# Antibody variants against a DUF4258 domain-containing protein

The target is a DUF4258 domain-containing protein from the Microgenomates group: MKKIVYTKHAEGKLERLRRVGSKVSKNLVAETVFEPENIDFEIDYPKIIASRPLDKLHILRVVFRYEDDKIIIVTLYPARKGRYYESKKN

Starting antibody Fv, numbered sequentially along each chain: VH: QVQLVQSGAEVKKPGASVKVSCKASGYTFTYYAIHWVRQAPGQGLEWMGYISSSGDYTKYHQNFKDRVTMTRDTSISTAYMELSRLRSDDTAVYYCARVLTRNPFVPGFGYWGQGTTVTVSS VL: DIVMSQSPSSLSASVGDRVTITCKSSQSISIIYYNINFLAWYQQKPGKSPKLLIYWASTLASGVPDRFSGSGSGTDFTLTISSLQPEDFATYYCQQSYNGYTFGQGTKLEIK

Computed backbone of the complex, before any changes:
Amino acid sequence: MKKIVYTKHAEGKLERLRRVGSKVSKNLVAETVFEPENIDFEIDYPKIIASRPLDKLHILRVVFRYEDDKIIIVTLYPARKGRYYESKKN
Amino acid sequence: QVQLVQSGAEVKKPGASVKVSCKASGYTFTYYAIHWVRQAPGQGLEWMGYISSSGDYTKYHQNFKDRVTMTRDTSISTAYMELSRLRSDDTAVYYCARVLTRNPFVPGFGYWGQGTTVTVSS
Amino acid sequence: DIVMSQSPSSLSASVGDRVTITCKSSQSISIIYYNINFLAWYQQKPGKSPKLLIYWASTLASGVPDRFSGSGSGTDFTLTISSLQPEDFATYYCQQSYNGYTFGQGTKLEIK
């Protein structure tokens, strides 16, 4: 099974988001990577951006790369629903 | 050993609903989504949607979005697919399926239920 | 949806024959940087569930005989059975999982 590893930058982003009351968690990051609502292989090539609902108004975007046996979380951030893709097509 | 065991065959009239169950064993149920795929007689495979590993998210193919509901009960390791407002062309074998591994870069449904035949006739 | 087109829709062959089935996607289902093809092949016998044969376009699933092989990248993929056995007469499906999940229409392989 592939292991998820966080860069120091990604760990910092996670902590900062938690401090301001975001519902982000490592579990949600893992679900976003494994079961994305939307995945983009092109815009930040060769990094991958997976997205999933975070709350009523926002998605969580997770930027990661694949290296050997590891999934490396480069950064993550919330964004408004609809900014990057249409979620209504579920 | 991974197993997906589905509920038995159903005969329904047009306009009714059907709820198919899929009981999982041999793996950690909460680590994987459950996908649903159907196959009409003599036809190919048609992906319907999935329910996420946690159960808090579903994704449905556009063709079923208005009529399908997927749920799961982690206490009994069981997923469900309910299809409403049935029509005769919903007659099909319905399968639950799980991906081969928990790696998003590995394609393929490695494990399938035995299928549940749903017949919709007047 | 990414459309997956299989060819041929059906074919007849004899035990021992070499068989080739193709699958074309309406857009690329590969990530060149990672050398990943989001393509799987399944075998289905009448009355049975599909069985995963190949993933990543060319990697054999566990327990699949080595007479099965897969190749291709981008939009063009091929399943080859090097020497047909009696148990290989079945319907074969390709499937993409690059964006959504789409199956080809199937290729029915019949005994001649």

Nothing here was measured; all structures and outcomes are computed predictions.

## Trial 1

Problem: Is predicted binding enhanced by heavy-chain Ser53Phe?

Solution: No, it is diminished, so the starting design remains the running best. Ser53, in CDR-H2, hydrogen-bonds to target Glu35 through both its backbone and its side chain. Phenylalanine removes the hydroxyl and brings a large nonpolar ring to an acidic site. That is a plausible cause, although the variant cannot be placed reliably on the target.

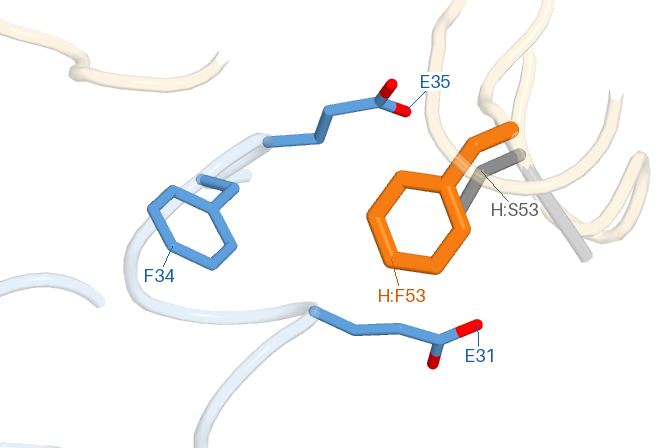
Heavy-chain Ser53Phe, with the old side chain in gray, the new one in orange and target Glu31, Phe34 and Glu35 in blue. These views use one predicted model apiece and draw its polar contacts as dashes; the text follows the consensus of the predictions, so the two can differ.

## Trial 2

Problem: Would you expect light-chain Ile31Val to make a better or a worse binder?

Solution: Neither; predicted binding stays comparable, and the change is not kept. Both side chains rest against target Phe41 from CDR-L1, but the pose shifts. Heavy-chain Ser53 and Ser54 gain hydrogen bonds to target Glu31, and heavy-chain Phe105 meets target Phe41. Perhaps offsetting this, heavy-chain Ser52, Asn103 and Pro104 lose their respective contacts with target Arg52, Lys2 and Ile71.

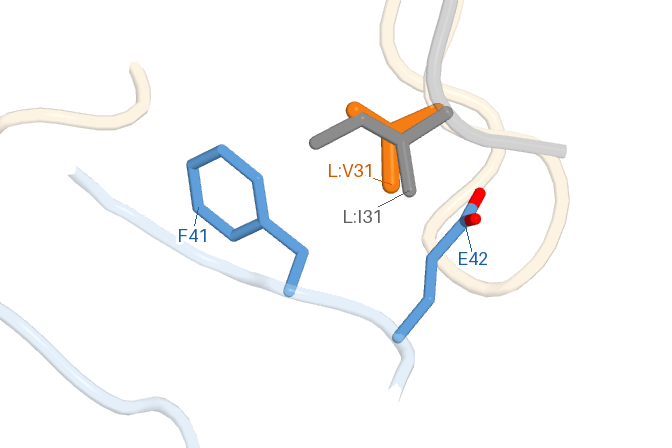
Light-chain Ile31Val near target Phe41 and Glu42, with the old binder laid onto the new pose.

## Trial 3

Problem: Briefly, what does heavy-chain Thr58Ile do to predicted binding?

Solution: It impairs it, so threonine stays. This CDR-H2 residue has no consistent contact with the target in the starting design, and the variant's placement is uncertain. The contacts therefore do not explain the cost of replacing its hydroxyl with hydrocarbon.

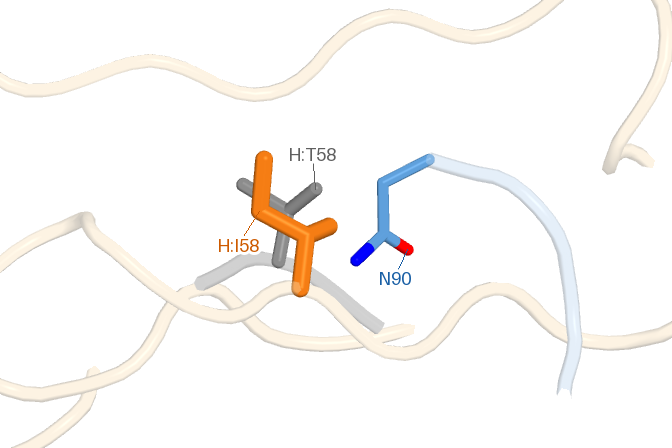
Heavy-chain Thr58Ile, shown with target Asn90.

## Trial 4

Problem: Which is predicted to bind more strongly, heavy-chain Tyr31Glu or the running best?

Solution: The variant appears far stronger and becomes the running best. In CDR-H1, tyrosine makes no lasting target contact, and glutamate only grazes target Glu35. Heavy-chain Ser53 and Ser54 gain hydrogen bonds to target Glu31, while heavy-chain Ser52 loses its bond to target Arg52. Better seating of CDR-H2 may contribute, but the same exchange came with no net benefit in trial 2, so it is an incomplete explanation.

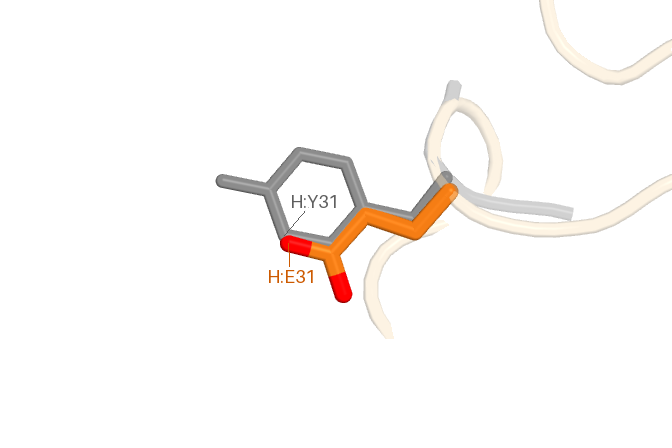
Heavy-chain Tyr31Glu, with no target residue close enough to be drawn.

## Trial 5

Problem: What happens to binding in the heavy-chain Ser52Tyr variant?

Solution: It is predicted to drop sharply, and the change is discarded. This CDR-H2 serine lies just within reach of target Glu31, Glu35 and Arg52. The tyrosine variant has no dependable pose, but a reasonable inference is that the ring lacks room. A residue can matter for its small size even when it makes little contact.

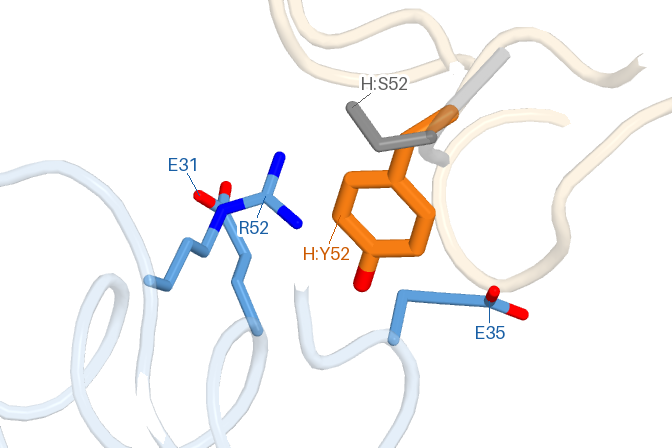
Heavy-chain Ser52Tyr beside target Glu31, Glu35 and Arg52.

## Trial 6

Problem: How does light-chain Tyr34Asn alter the interaction with the target?

Solution: The predicted interaction is greatly diminished, so tyrosine stays. From CDR-L1, Tyr34 hydrogen-bonds to the backbone of target Pro46 and Tyr66 and lies against target Ile48 and Tyr66. Asparagine is polar, but probably too short to reproduce those bonds or cover that surface. No convincing complex emerges for it.

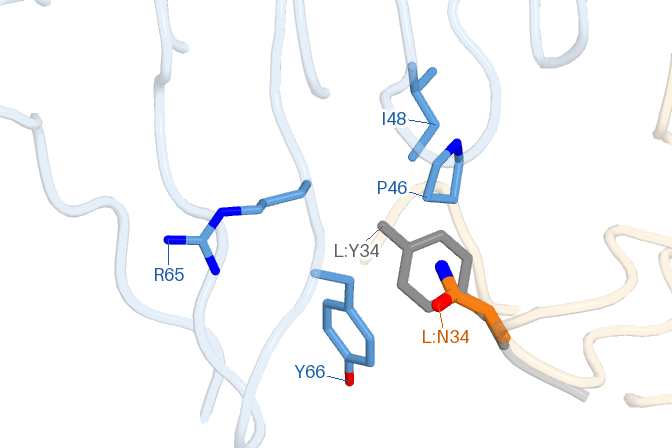
Light-chain Tyr34Asn laid onto the earlier design's pose, with target Pro46, Ile48, Arg65 and Tyr66.

## Trial 7

Problem: Is predicted binding enhanced by light-chain Tyr34Phe?

Solution: No, it is greatly diminished, and the running best stands. Phenylalanine keeps the ring but lacks the hydroxyl that bonds to the target backbone, and the pose is again uncertain. Together with the asparagine result, this suggests that the site needs a hydrogen-bonding group held at the full reach of a ring.

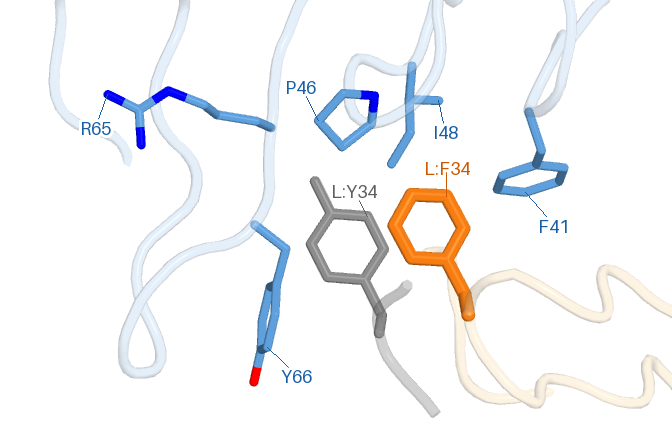
Light-chain Tyr34Phe among target Phe41, Pro46, Ile48, Arg65 and Tyr66.

## Trial 8

Problem: With heavy-chain Glu31 in place, would you expect light-chain Ile31Val to make a better or a worse binder?

Solution: A better binder is predicted, and it becomes the running best. Valine, one carbon smaller, preserves the nonpolar contact with target Phe41, so the contacts offer no clear reason for the gain. The same change was neutral in trial 2, which suggests that its value depends on the rest of the design.

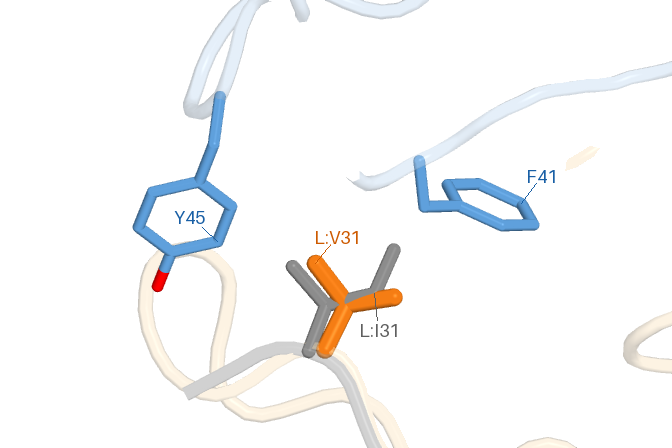
Light-chain Ile31Val beside target Phe41 and Tyr45.

## Trial 9

Problem: Briefly, what does light-chain Phe38Trp do to predicted binding?

Solution: It impairs it severely, and the change is dropped. Either ring at this CDR-L1 position touches target Phe41. The larger indole may fit poorly where light-chain Val31 and Tyr98 also gather around that target residue, although no lost contact accounts for the result.

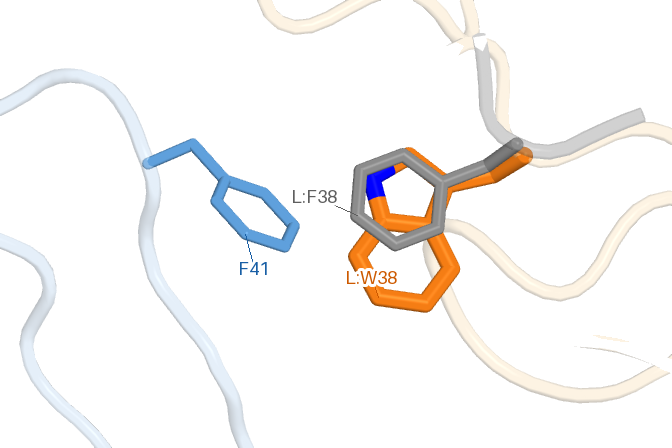
Light-chain Phe38Trp next to target Phe41.

## Trial 10

Problem: Which is predicted to bind more strongly, light-chain Phe38Tyr or the running best?

Solution: The running best, by a wide margin, so it is retained. Tyrosine also keeps the contact with target Phe41, leaving the cause unclear. Both it and tryptophan add bulk and a polar group, either of which could be costly in a snug nonpolar site.

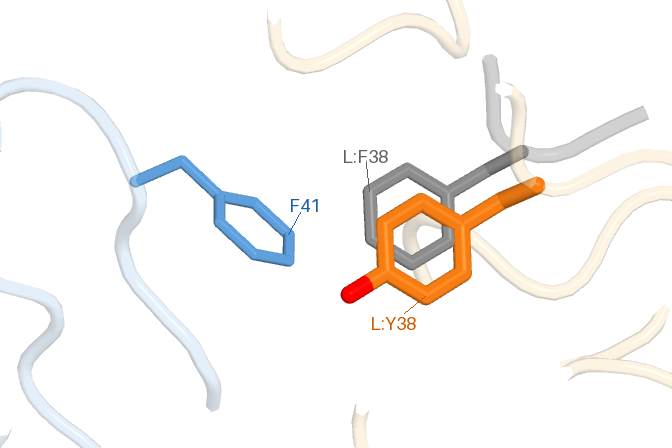
Light-chain Phe38Tyr next to target Phe41.

## Trial 11

Problem: What happens to binding in the heavy-chain Tyr50Met variant?

Solution: It is expected to stay about level, and the change is not adopted. Tyr50, in CDR-H2, leans on target Glu35 and hydrogen-bonds to the backbone of target Glu35 and Pro36. Methionine keeps only the packing, which suggests that filling this space matters more than making those bonds.

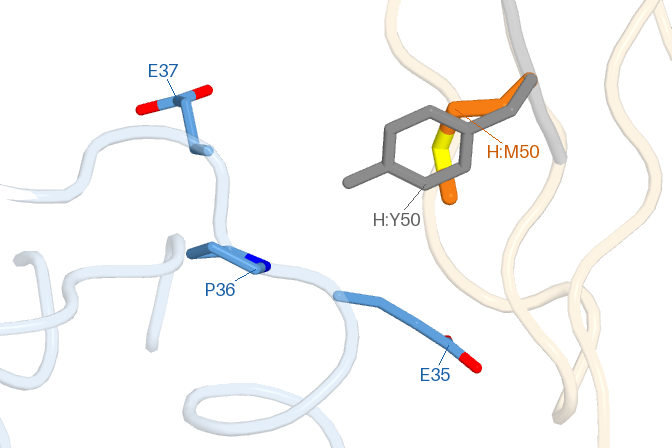
Heavy-chain Tyr50Met with target Glu35, Pro36 and Glu37.

## Trial 12

Problem: How does heavy-chain Tyr57Arg alter the interaction with the target?

Solution: The modelled interaction is greatly diminished, so tyrosine stays. This CDR-H2 residue hydrogen-bonds to target Glu37 and lies across target Glu37, Arg52 and Pro53. Arginine still touches the latter two, but loses Glu37 and puts a positive charge near target Arg52, where repulsion is likely.

Elsewhere, heavy-chain Tyr50 loses its hold on target Glu35 and Pro36, and heavy-chain Asp56 approaches the similarly charged target Glu31. New contacts from heavy-chain Asn103 to target Tyr66 and heavy-chain Phe105 to target Phe41 apparently fail to compensate.

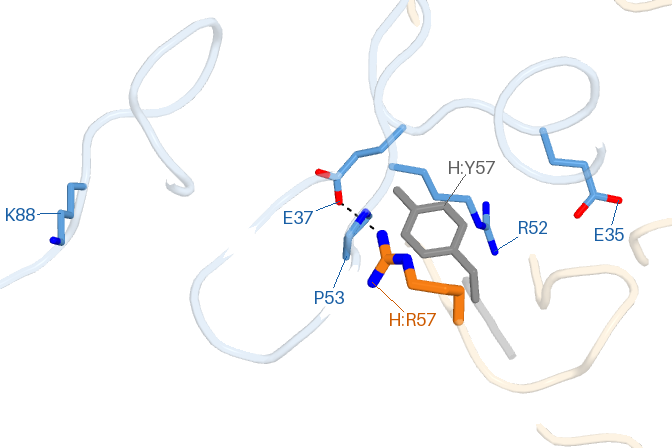
Heavy-chain Tyr57Arg among target Glu35, Glu37, Arg52, Pro53 and Lys88.

## Trial 13

Problem: Is predicted binding enhanced by light-chain Tyr98Leu?

Solution: No, it is much diminished, and the change is rejected. In the running best, this CDR-L3 tyrosine sits against target Phe41 and hydrogen-bonds to target Glu42. Leucine cannot form that bond and hardly reaches Phe41, which probably explains much of the loss.

Heavy-chain Ala33 and Tyr50 also stop packing against target Glu35, and Tyr50 loses its bond to target Pro36. The decline comes despite new contacts from heavy-chain Asn103 and Phe105 and light-chain Tyr33.

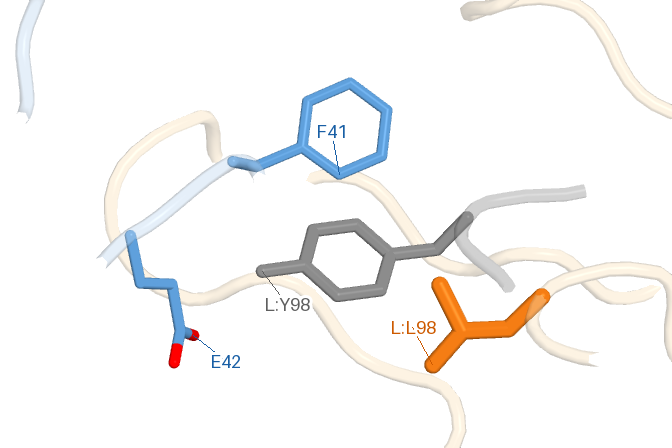
Light-chain Tyr98Leu beside target Phe41 and Glu42.

## Trial 14

Problem: Would you expect light-chain Tyr98Trp to make a better or a worse binder?

Solution: A far worse binder is predicted, so tyrosine remains. The variant's contacts cannot be read because its pose is unreliable. Tryptophan is aromatic, but broader and without a hydroxyl, so it may be unable to engage target Phe41 and Glu42 together as tyrosine does.

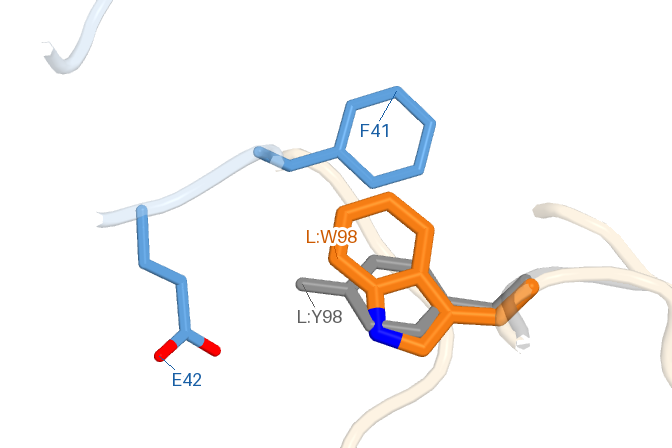
Light-chain Tyr98Trp laid onto the earlier design's pose, with target Phe41 and Glu42.

## Trial 15

Problem: Briefly, what does heavy-chain Asn103Ser do to predicted binding?

Solution: It improves it, and the variant becomes the running best. In CDR-H3, asparagine rests against target Lys2, whereas serine only brushes target Phe34. Its neighbours adjust: heavy-chain Pro104 gains contact with target Phe64, and heavy-chain Phe105 trades target Phe64 for Phe41. The smaller residue may let the loop settle more favorably against these aromatic side chains.

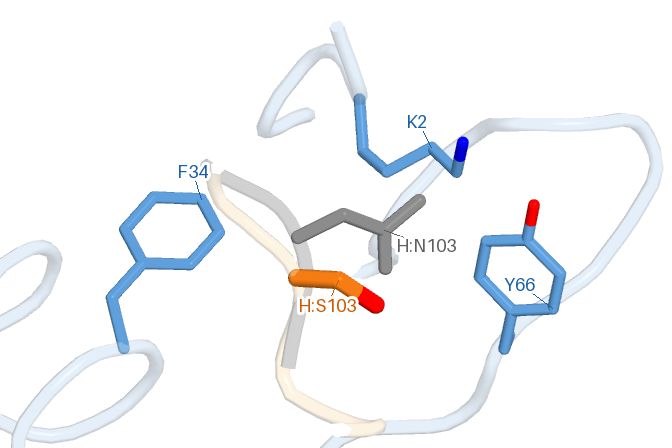
Heavy-chain Asn103Ser with target Lys2, Phe34 and Tyr66.

## Trial 16

Problem: Which is predicted to bind more strongly, heavy-chain Thr101Glu or the running best?

Solution: Neither; they look equivalent, and threonine is kept. This CDR-H3 residue has no persistent target contact, and glutamate only skims target Lys2. The charges are complementary, but no salt bridge appears, which may be why nothing is gained.

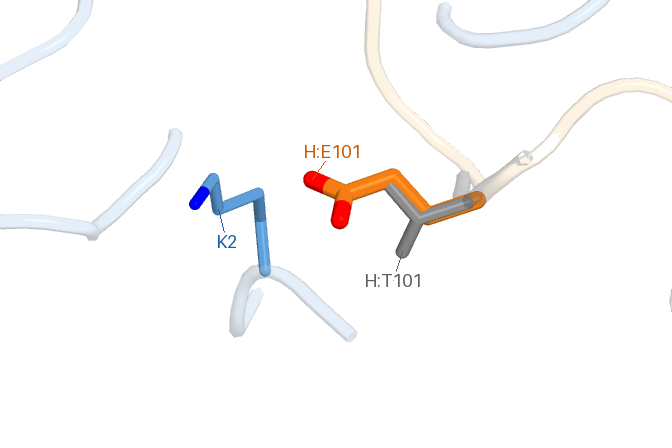
Heavy-chain Thr101Glu near target Lys2.

## Trial 17

Problem: What happens to binding in the heavy-chain Ser52Arg variant?

Solution: It is predicted to fall steeply, so serine stays. Where serine makes only glancing contact, arginine presses against target Glu31 and Glu35, hydrogen-bonding to the backbone of the first and forming a salt bridge with the second. However, it also approaches the target's positively charged Arg52. Hydrogen bonds are lost from heavy-chain Ser53 and the Ser54 backbone to target Glu31, and from heavy-chain Tyr57 to target Glu37. As with tyrosine here, excess bulk is a likely cause.

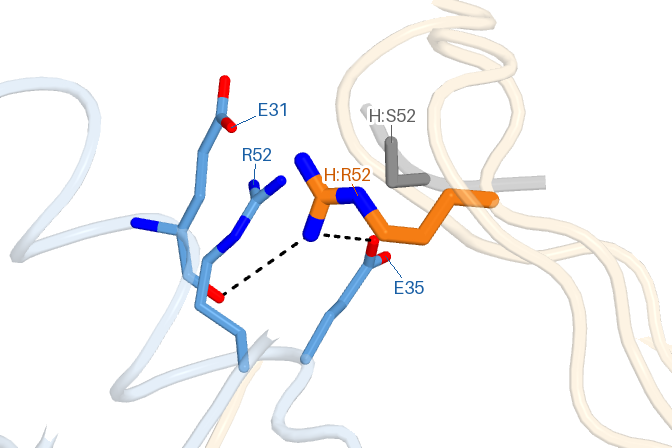
Heavy-chain Ser52Arg beside target Glu31, Glu35 and Arg52.

## Trial 18

Problem: How does heavy-chain Ser53Tyr alter the interaction with the target?

Solution: The predicted interaction is greatly diminished, and the change is not kept. Serine's hydrogen bonds to target Glu31 and Glu35 give way to simple packing against them. Tyrosine has a hydroxyl, but probably holds it too far out. With the phenylalanine result, this points to a need for a short hydrogen-bond donor.

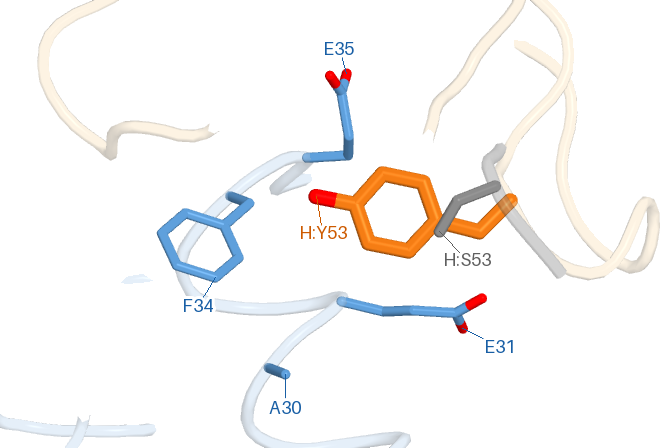
Heavy-chain Ser53Tyr among target Ala30, Glu31, Phe34 and Glu35.

## The best design and what the target wants

The overall best carries heavy-chain Tyr31Glu/Asn103Ser and light-chain Ile31Val. It is predicted to bind far better than the starting design, with a confidently modelled interface.

Final sequence: VH: QVQLVQSGAEVKKPGASVKVSCKASGYTFTEYAIHWVRQAPGQGLEWMGYISSSGDYTKYHQNFKDRVTMTRDTSISTAYMELSRLRSDDTAVYYCARVLTRSPFVPGFGYWGQGTTVTVSS VL: DIVMSQSPSSLSASVGDRVTITCKSSQSISVIYYNINFLAWYQQKPGKSPKLLIYWASTLASGVPDRFSGSGSGTDFTLTISSLQPEDFATYYCQQSYNGYTFGQGTKLEIK

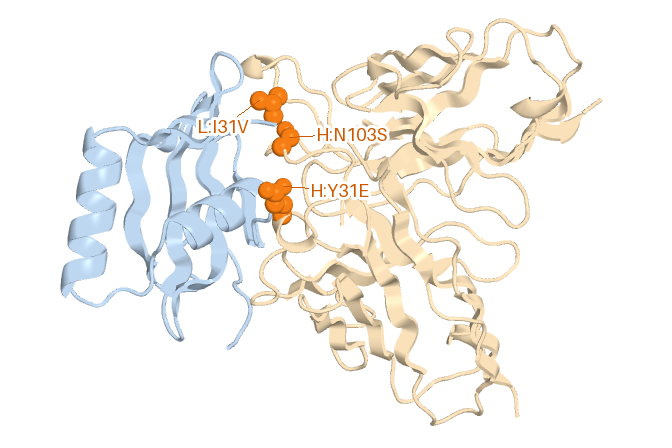
The final complex, with the target in pale blue, the binder in pale orange and the side chains that differ from the start as orange spheres.

Along the target's acidic stretch of Glu31, Glu35 and Glu37, the predictions favor small polar residues at heavy-chain 52 and 53 and tyrosine at heavy-chain 57. Heavy-chain 50 accepts tyrosine or methionine. Heavy-chain Ala33, Ser54 and Lys59 add hydrogen bonds here, though they were not varied. Heavy-chain Thr58, preferred over isoleucine, bonds to target Lys88 in the final model.

On the target's nonpolar surface around Phe41, Ile48 and Tyr66, the predictions favor light-chain Val31 and Phe38 for packing, and light-chain Tyr34 and Tyr98 for packing combined with hydrogen bonding. Heavy-chain Arg102, Pro104 and Phe105 and light-chain Tyr33 extend the contact, with alternatives untested. Glutamate at heavy-chain 31 and serine at heavy-chain 103 are also favored, probably through indirect effects.

The predictions argue against bulk at heavy-chain 52 or 53, arginine near target Arg52, a larger ring at light-chain 38, and loss of the tyrosine hydroxyl at light-chain 34 or 98.